Mutating an antibody Fv against Microbotryum BQ5605_C007g04474

The starting design is an antibody Fv, with heavy (HC) and light (LC) variable domains, modelled against the Microbotryum protein BQ5605_C007g04474. All structures and binding outcomes here are computed, not measured.

Target: MNAYIVAFKKPEDHPTATDDHISELSKRVEHQGGEIKHVYSSRTMRGFAATMPDALKDEFEANPAIKYVEPDGPVTTQ

Starting design: VH: EVKLHQSGAELVNPGASVKISCKAPGYTLTDALIEWVKQRPGHGLEWIGEIYPKEGYTNYNEKFKDKATFTADTSSNTAYMQLSSLTSDDSAVYYCAKSPKYYWGQGTTVTVSS VL: DIELTQSPSSMYASLGERVTITCKASQDIDNDINWFQQKPGKSPKTLIYHSHLLIDGVPSRFSGSGSGQDYSLIISSLEFEDMGIYYCLQDDKFPYTFGGGTKLELK

Predicted structure:
């Protein structure tokens, strides 16, 4: 299990990036033993921070609703 | 590295159709988001659209929605693009690429005679 | 459609020179920009994705920067193998669109 930030595309530009789809993907994280650490729901950032297996992270990276997946690593200000 | 392999060059008559294949040995391409791109001299690069076979998702550039059709075959692990009603404007190099990092195939040259 | 304007359309540069290629979008694309290098007769090769993230195996002399509408690809010290045509692509809004290309030649 590693920590990742999963950012979603804007639904007005990418119809697959619905709130239902985000909820579905977050449930898959928990089903595989991951933990949702934070949910982002602002206009400029939609997604979640979670722990998950690297196989699931690779699968999410390929999903058309997902903008990017980054390691949830330390920044200098944390 | 993911290396995409495309079918070979096509020389075809106007009005015909052509089907270009795209696959990656050792990688399950039907689990990938696949982009299709057209390149012509003097017209640069154009995004045709994308397919995500795992969820039955396609999205076409409106410019190409009556020209291109994307399919995928999970049994052969192959993605396809069919181009229909070919004209000289369809003569180009066509690429598939795996998103989000855009791992590109080698390209398929389509030449429409006359 | 989002128009990407690359500048310059072509340039000459010397070995070891710092090269900057720009891509200006007609509207905010939220760092959803990718940079490719293409050699004659070859397919494009991705260098940078999501504005600044380097593809594994791409030399560290390549970097990307920018935000909003204004983005740059930077080669910190030009090498012989860096000659070719560079393209930007936005994948923020459909349809995805490419810049017109920048041809980089050795001076």
């Amino acid at each position: 299990m590693n920590a990742y930030i999963v950012a979603f595309k804007k639904p007005e530009d990418h119809p697959t990036a619905t709130d239902d789809h985000i909820s579905e993907l977050s449930k898959r994280v928990e089903h595989q033993g991951g933990e949702i650490k934070h949910v982002y729901s602002s206009r400029t950032m939609r997604g979640f921070a979670a722990t998950m297996p690297d196989a699931l992270k690779d699968e999410f990276e390929a999903n058309p609703a997902i903008k990017y997946v980054e390691p949830d690593g330390p920044v200098t200000t944390q | 590295e993911v290396k995409l392999h495309q079918s070979g060059a096509e020389l075809v008559n106007p009005g015909a159709s052509v089907k270009i294949s795209c696959k990656a040995p050792g990688y399950t391409l039907t689990d990938a988001l696949i982009e299709w791109v057209k390149q012509r001299p003097g017209h640069g690069l154009e995004w045709i659209g994308e397919i995500y076979p795992k969820e039955g998702y396609t999205n076409y550039n409106e410019k190409f929605k009556d020209k291109a059709t994307f399919t995928a075959d999970t049994s052969s692990n192959t993605a396809y693009m069919q181009l229909s009603s070919l004209t000289s404007d369809d003569s180009a190099v066509y690429y598939c690429a795996k998103s989000p990092k855009y791992y590109w195939g080698q390209g398929t040259t389509v030449t429409v005679s006359s | 459609d989002i128009e990407l304007t690359q500048s310059p359309s072509s340039m000459y540069a010397s070995l070891g020179e710092r090269v900057t290629i720009t891509c200006k979008a007609s509207q905010d694309i939220d760092n959803d920009i990718n940079w490719f290098q293409q050699k004659p007769g070859k397919s494009p090769k991705t260098l940078i994705y999501h504005s600044h993230l380097l593809i594994d195996g791409v030399p560290s002399r390549f970097s990307g920067s920018g935000s909003g509408q204004d983005y740059s690809l930077i080669i910190s010290s030009l090498e012989f193998e860096d000659m070719g045509i560079y393209y930007c692509l936005q994948d923020d809004k459909f349809p995805y669109t490419f810049g017109g290309g920048t041809k980089l030649e050795l001076k």

Numbering is sequential along each chain, not by an antibody scheme. The HC loops cover the target from Glu59 to Pro64, where a helix runs into a loop, and also reach Thr16. The LC meets target Lys9, Asp13 and His14 in a loop, and Lys67 and Tyr68 on a strand. This design is the baseline until a mutant improves on it.

The first mutant combines HC Leu33Phe/Pro100Glu with LC Asp92Thr. Leu33 rests on target Pro64 and Pro100 on target Glu61, while Asp92 has a backbone hydrogen bond with target His14. Checked in silico, it looks like a large downgrade. No reliable pose emerges, and the mutations cannot be judged separately.

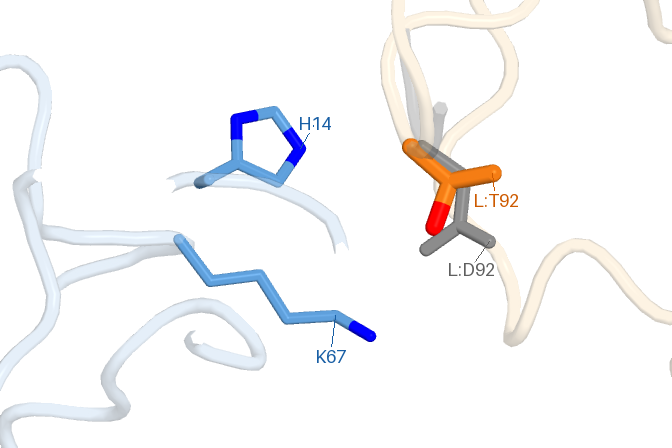
LC Asp92Thr overlaid on the baseline pose near target His14 and Lys67, with the old side chain gray, the new one orange and target residues blue. Each close-up shows one of several predicted models, with close polar atoms joined by dashes; the discussion ignores those that don't recur across predictions.

HC Tyr52Phe removes the hydroxyl from a CDR-H2 ring lying against target Ala62, Asn63 and Pro64. Predicted binding strength shrinks sharply. The complex is too uncertain to read, but since the ring is retained, the hydroxyl probably matters.

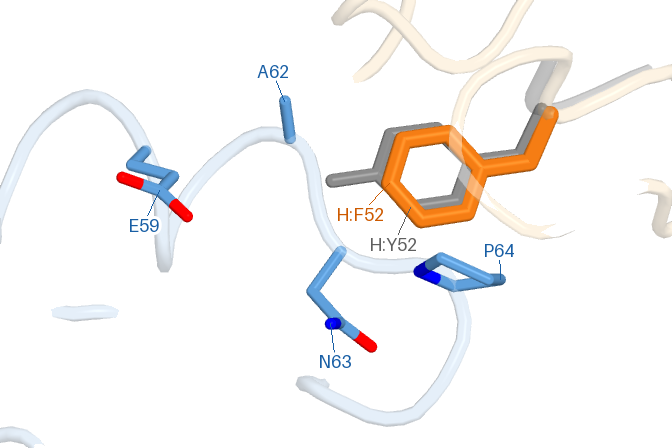
HC Tyr52Phe overlaid on the baseline pose, with target Glu59, Ala62, Asn63 and Pro64.

HC Glu55Thr shortens a CDR-H2 side chain that hydrogen-bonds to target Asn63. Against the target, this mutant is predicted to perform far worse than the baseline. It has no dependable pose; threonine may be too short to reach the target from here.

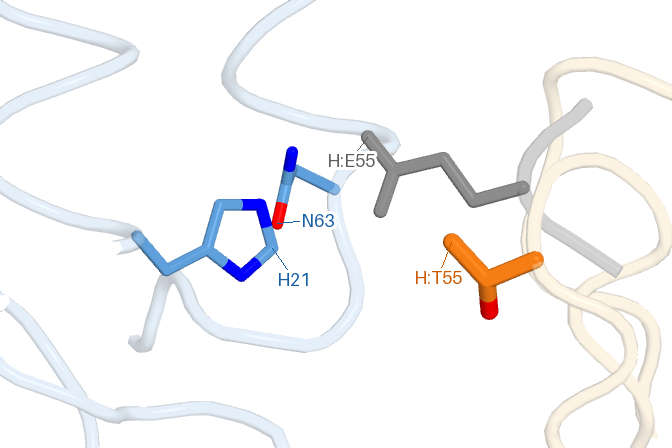
HC Glu55Thr beside target His21 and Asn63.

HC Leu33Lys puts a charge where CDR-H1 leans on target Pro64. In silico, this looks like a major downgrade. Its placement is unresolved, but burying a charge against a nonpolar proline ring is likely costly.

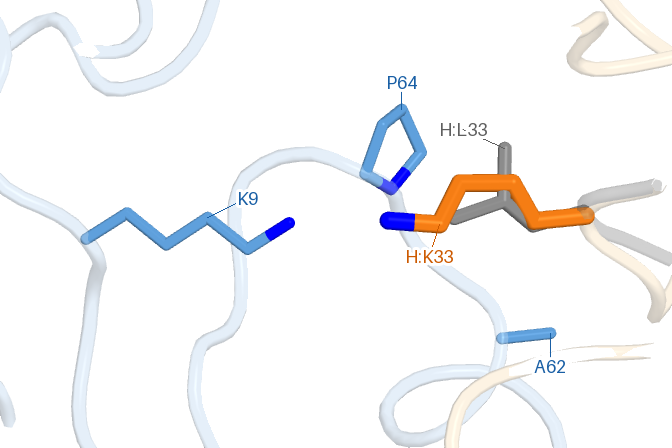
HC Leu33Lys overlaid on the baseline pose, with target Lys9, Ala62 and Pro64.

HC Leu33Asn offers a neutral amide to the same target Pro64 contact. Computed binding weakens, though less than with lysine. Again no clear pose forms. Both results suggest that this spot prefers a nonpolar side chain.

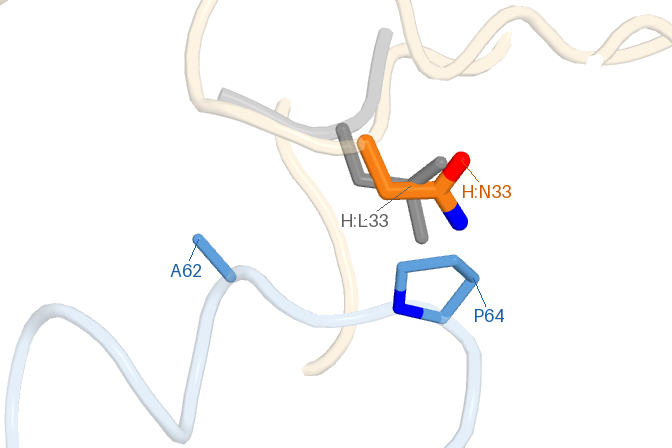
HC Leu33Asn beside target Ala62 and Pro64.

Next, HC Asp31Asn/Tyr57Ile comes with LC Phe94Gly. Asp31 grazes target Ala62, Tyr57 lies on target Thr16 and Pro64, and Phe94 sits against target His14. The mutant is predicted to fare far worse than the baseline, and its position is uncertain. Losing both aromatic surfaces is a plausible cause, though no mutation is isolated.

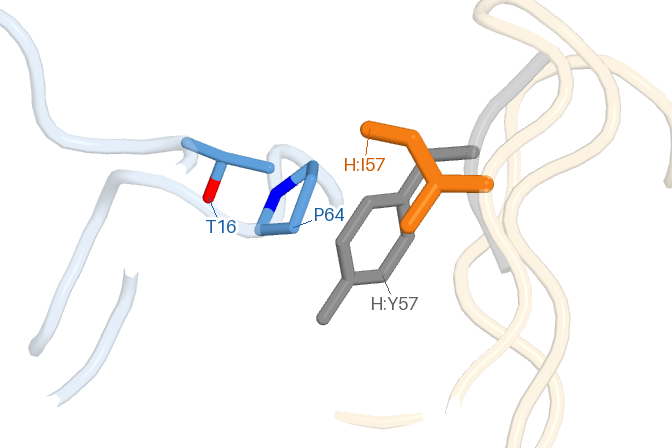
HC Tyr57Ile beside target Thr16 and Pro64.

HC Tyr57Pro with LC His50Ile/Phe94Met replaces those same rings, plus the CDR-L2 histidine that touches target Tyr68. The computed result is a steep downgrade, with no trustworthy pose. Proline could distort CDR-H2, or any of the lost rings could be responsible.

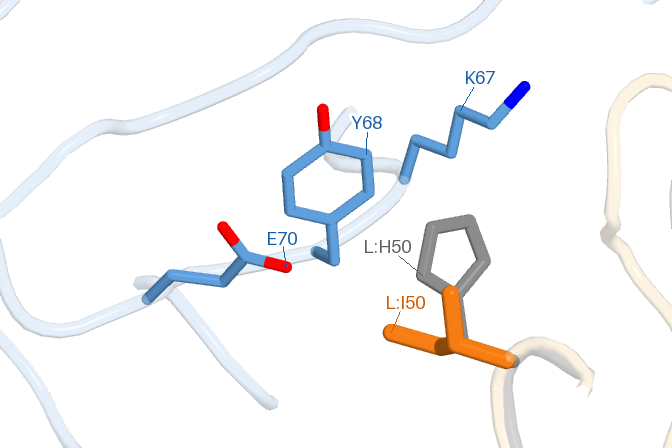
LC His50Ile overlaid on the baseline pose, with target Lys67, Tyr68 and Glu70.

LC Asp32Tyr replaces a CDR-L1 carboxylate that forms a salt bridge with target Lys67. Predicted binding strength falls a long way. The Fv finds no convincing position, probably because a bulky neutral ring cannot replace the charge pair.

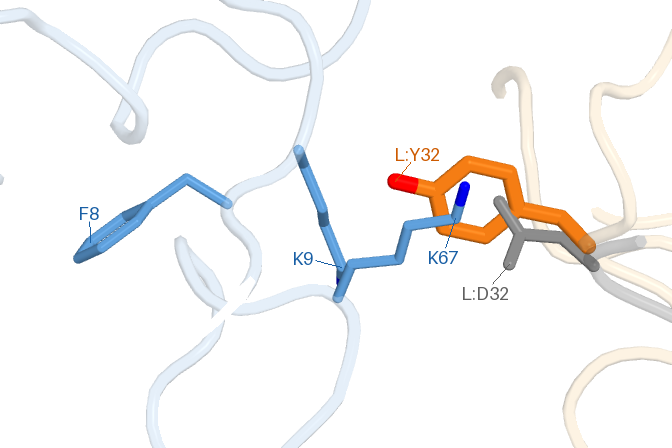
LC Asp32Tyr beside target Phe8, Lys9 and Lys67.

HC Pro100Lys changes the CDR-H3 residue resting on target Glu61. This mutant is predicted to outperform the baseline and is carried forward. Lys100 hydrogen-bonds to the backbone of target Glu61, Asn63 and Ile66. Carbonyl oxygens left exposed at the end of a helix suit an ammonium group, which likely explains the gain. LC His50 also gains contact with target Lys67, and LC Asp91 a backbone hydrogen bond with target Lys9.

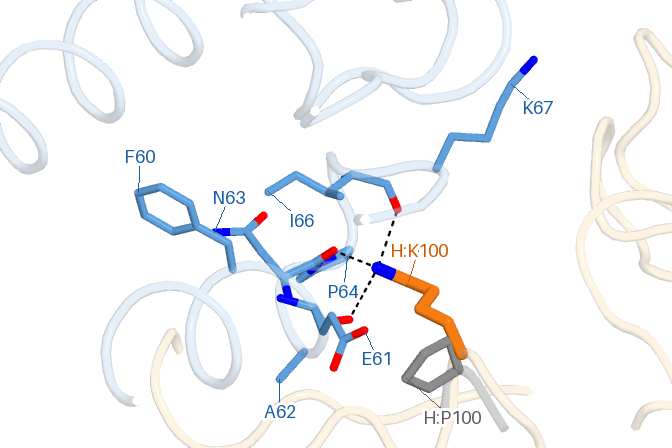
HC Pro100Lys among target residues including Glu61, Asn63, Ile66 and Lys67.

HC Ser99Gly trims the neighbouring residue, which has no consistent target contact. Checked in silico, it looks like an upgrade, and it joins the baseline. Gly99 only brushes target Glu61 and Ala62, but HC Leu33 gains a main-chain hydrogen bond with target Ala62, and HC Tyr52 trades its Ala62 contact for a hydrogen bond to target Asn63. HC Lys54 loses its salt bridge to target Glu59, while HC Lys100 loses a hydrogen bond to the target Glu61 backbone and nears the like-charged target Lys9. Glycine's small size and flexibility may let the loops settle better overall.

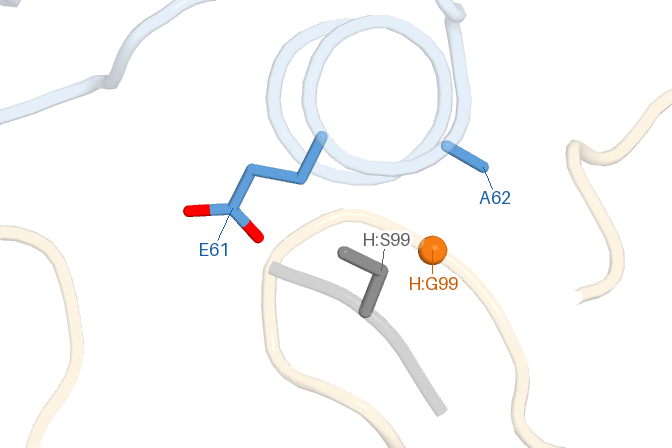
HC Ser99Gly beside target Glu61 and Ala62.

LC Tyr96Arg replaces a CDR-L3 residue that hydrogen-bonds to target Lys9 and lies against His14. Modelled binding shrinks greatly. Arg96 keeps neither contact and puts positive charge near target Lys9, so repulsion is a likely cause. LC Asp92 loses its bond to target His14 too, and new CDR-H2 polar contacts do not compensate.

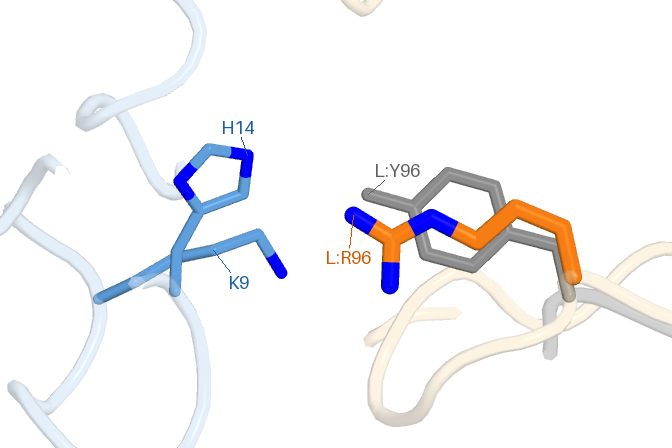
LC Tyr96Arg beside target Lys9 and His14.

HC Tyr57Thr removes the ring resting on target Thr16. Predicted performance is far below the baseline. Thr57 makes no lasting contact, and the hydrogen bonds from HC Leu33 and Tyr52 to target Ala62 and Asn63 disappear, although the HC Lys54 salt bridge returns. A large side chain here may brace the surrounding loops.

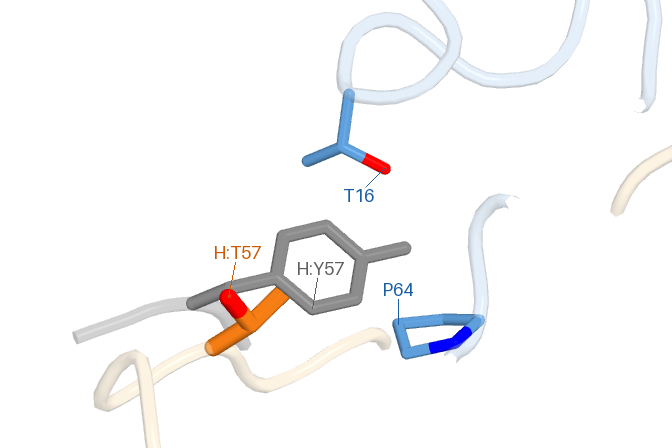
HC Tyr57Thr beside target Thr16 and Pro64.

HC Asp31Arg/Glu55Leu/Tyr57Trp follows. In this baseline, Asp31 skims target Ala62, Glu55 no longer has a stable partner, and Tyr57 touches target Thr16. In silico, the combination looks like an upgrade, and it becomes the baseline. Arg31 forms a salt bridge with target Glu59, despite also lying against the positive target Arg28. Leu55 meets target Thr16, and Trp57 covers target Pro15 and Thr16. HC Lys100 gains contact with target Ile66, LC Asp32 pairs with target Lys9, and HC Lys54 is no longer close to target Arg28. Better charge pairing and broader nonpolar contact may both help, but no single mutation can take the credit.

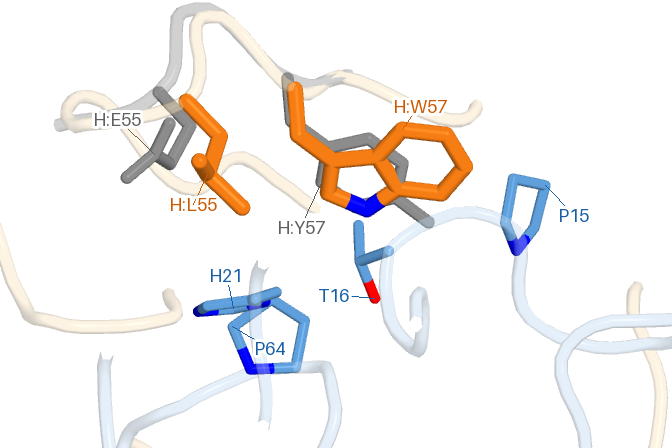
HC Glu55Leu/Tyr57Trp beside target Pro15, Thr16, His21 and Pro64.

HC Tyr52His/Leu55Tyr/Lys101Ser alters CDR-H2 and CDR-H3 together. Tyr52 bonds to target Asn63 and touches Pro64, Leu55 contacts target Thr16, and Lys101 forms a salt bridge with target Glu61. Expected binding strength drops steeply, and no pose is well supported. Serine cannot keep that salt bridge, but the other mutations could matter as much.

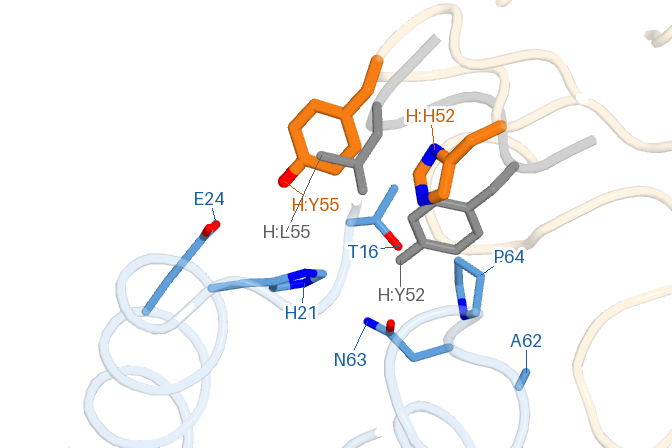
HC Tyr52His/Leu55Tyr among target residues including Thr16, His21, Asn63 and Pro64.

HC Ala32Ser adds a hydroxyl to a CDR-H1 residue in marginal contact with target Ala62. It is predicted to perform on par with the baseline, so alanine stays. Serine's contact is just as faint, suggesting that the hydroxyl adds little.

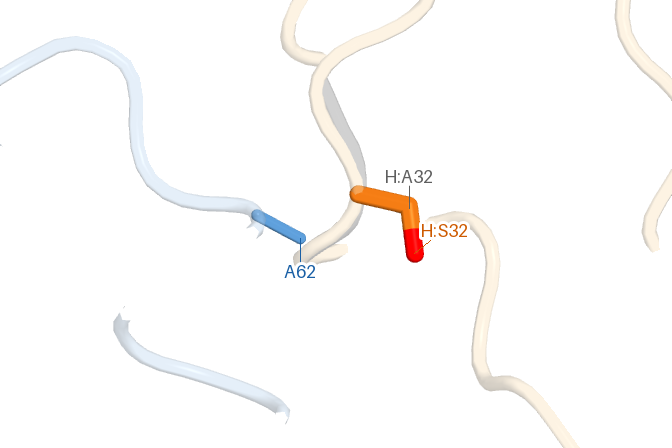
HC Ala32Ser beside target Ala62.

LC Asp32Tyr is tried again, now that the aspartate pairs with both target Lys9 and Lys67. Checked in silico, it looks like a severe downgrade. No credible pose results, and the repeated outcome suggests that these lysines need an acidic partner here.

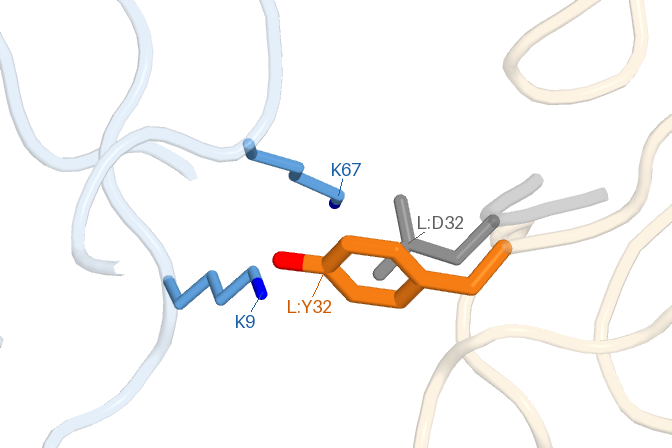
LC Asp32Tyr beside target Lys9 and Lys67.

The best design carries HC Asp31Arg/Glu55Leu/Tyr57Trp/Ser99Gly/Pro100Lys with an unchanged LC. It is predicted to bind far better than the start, and its interface is modelled with confidence.

Final design: VH: EVKLHQSGAELVNPGASVKISCKAPGYTLTRALIEWVKQRPGHGLEWIGEIYPKLGWTNYNEKFKDKATFTADTSSNTAYMQLSSLTSDDSAVYYCAKGKKYYWGQGTTVTVSS VL: DIELTQSPSSMYASLGERVTITCKASQDIDNDINWFQQKPGKSPKTLIYHSHLLIDGVPSRFSGSGSGQDYSLIISSLEFEDMGIYYCLQDDKFPYTFGGGTKLELK

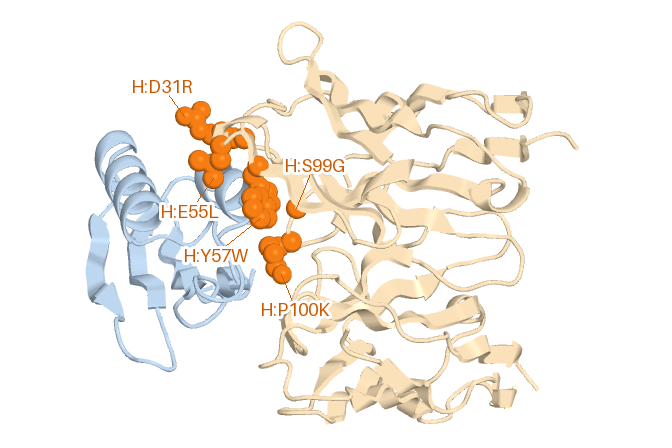
The whole final complex, with the target pale blue, the binder pale orange and side chains that differ from the start as orange spheres.

For this target, the predictions favor positive HC side chains around the acidic helix end: Lys100 by target Glu61 and Ile66, Lys101 paired with Glu61, and Arg31 with Glu59. They also favor glycine at HC 99, leucine at HC 33 against target Pro64, tyrosine with its hydroxyl at HC 52 by target Asn63, and a large aromatic at HC 57 over target Pro15 and Thr16, with HC Leu55 alongside. Of the adopted changes, only HC Lys100 and Gly99 are supported individually.

On the LC, the favored design presents aspartates at 30, 32 and 91 to target Lys9 and Lys67, and aromatics at 94 and 96 to target His14. The predictions argue against polar residues at HC 33, short side chains at HC 55 and 57, a bulky neutral residue at LC 32, and positive charge at LC 96.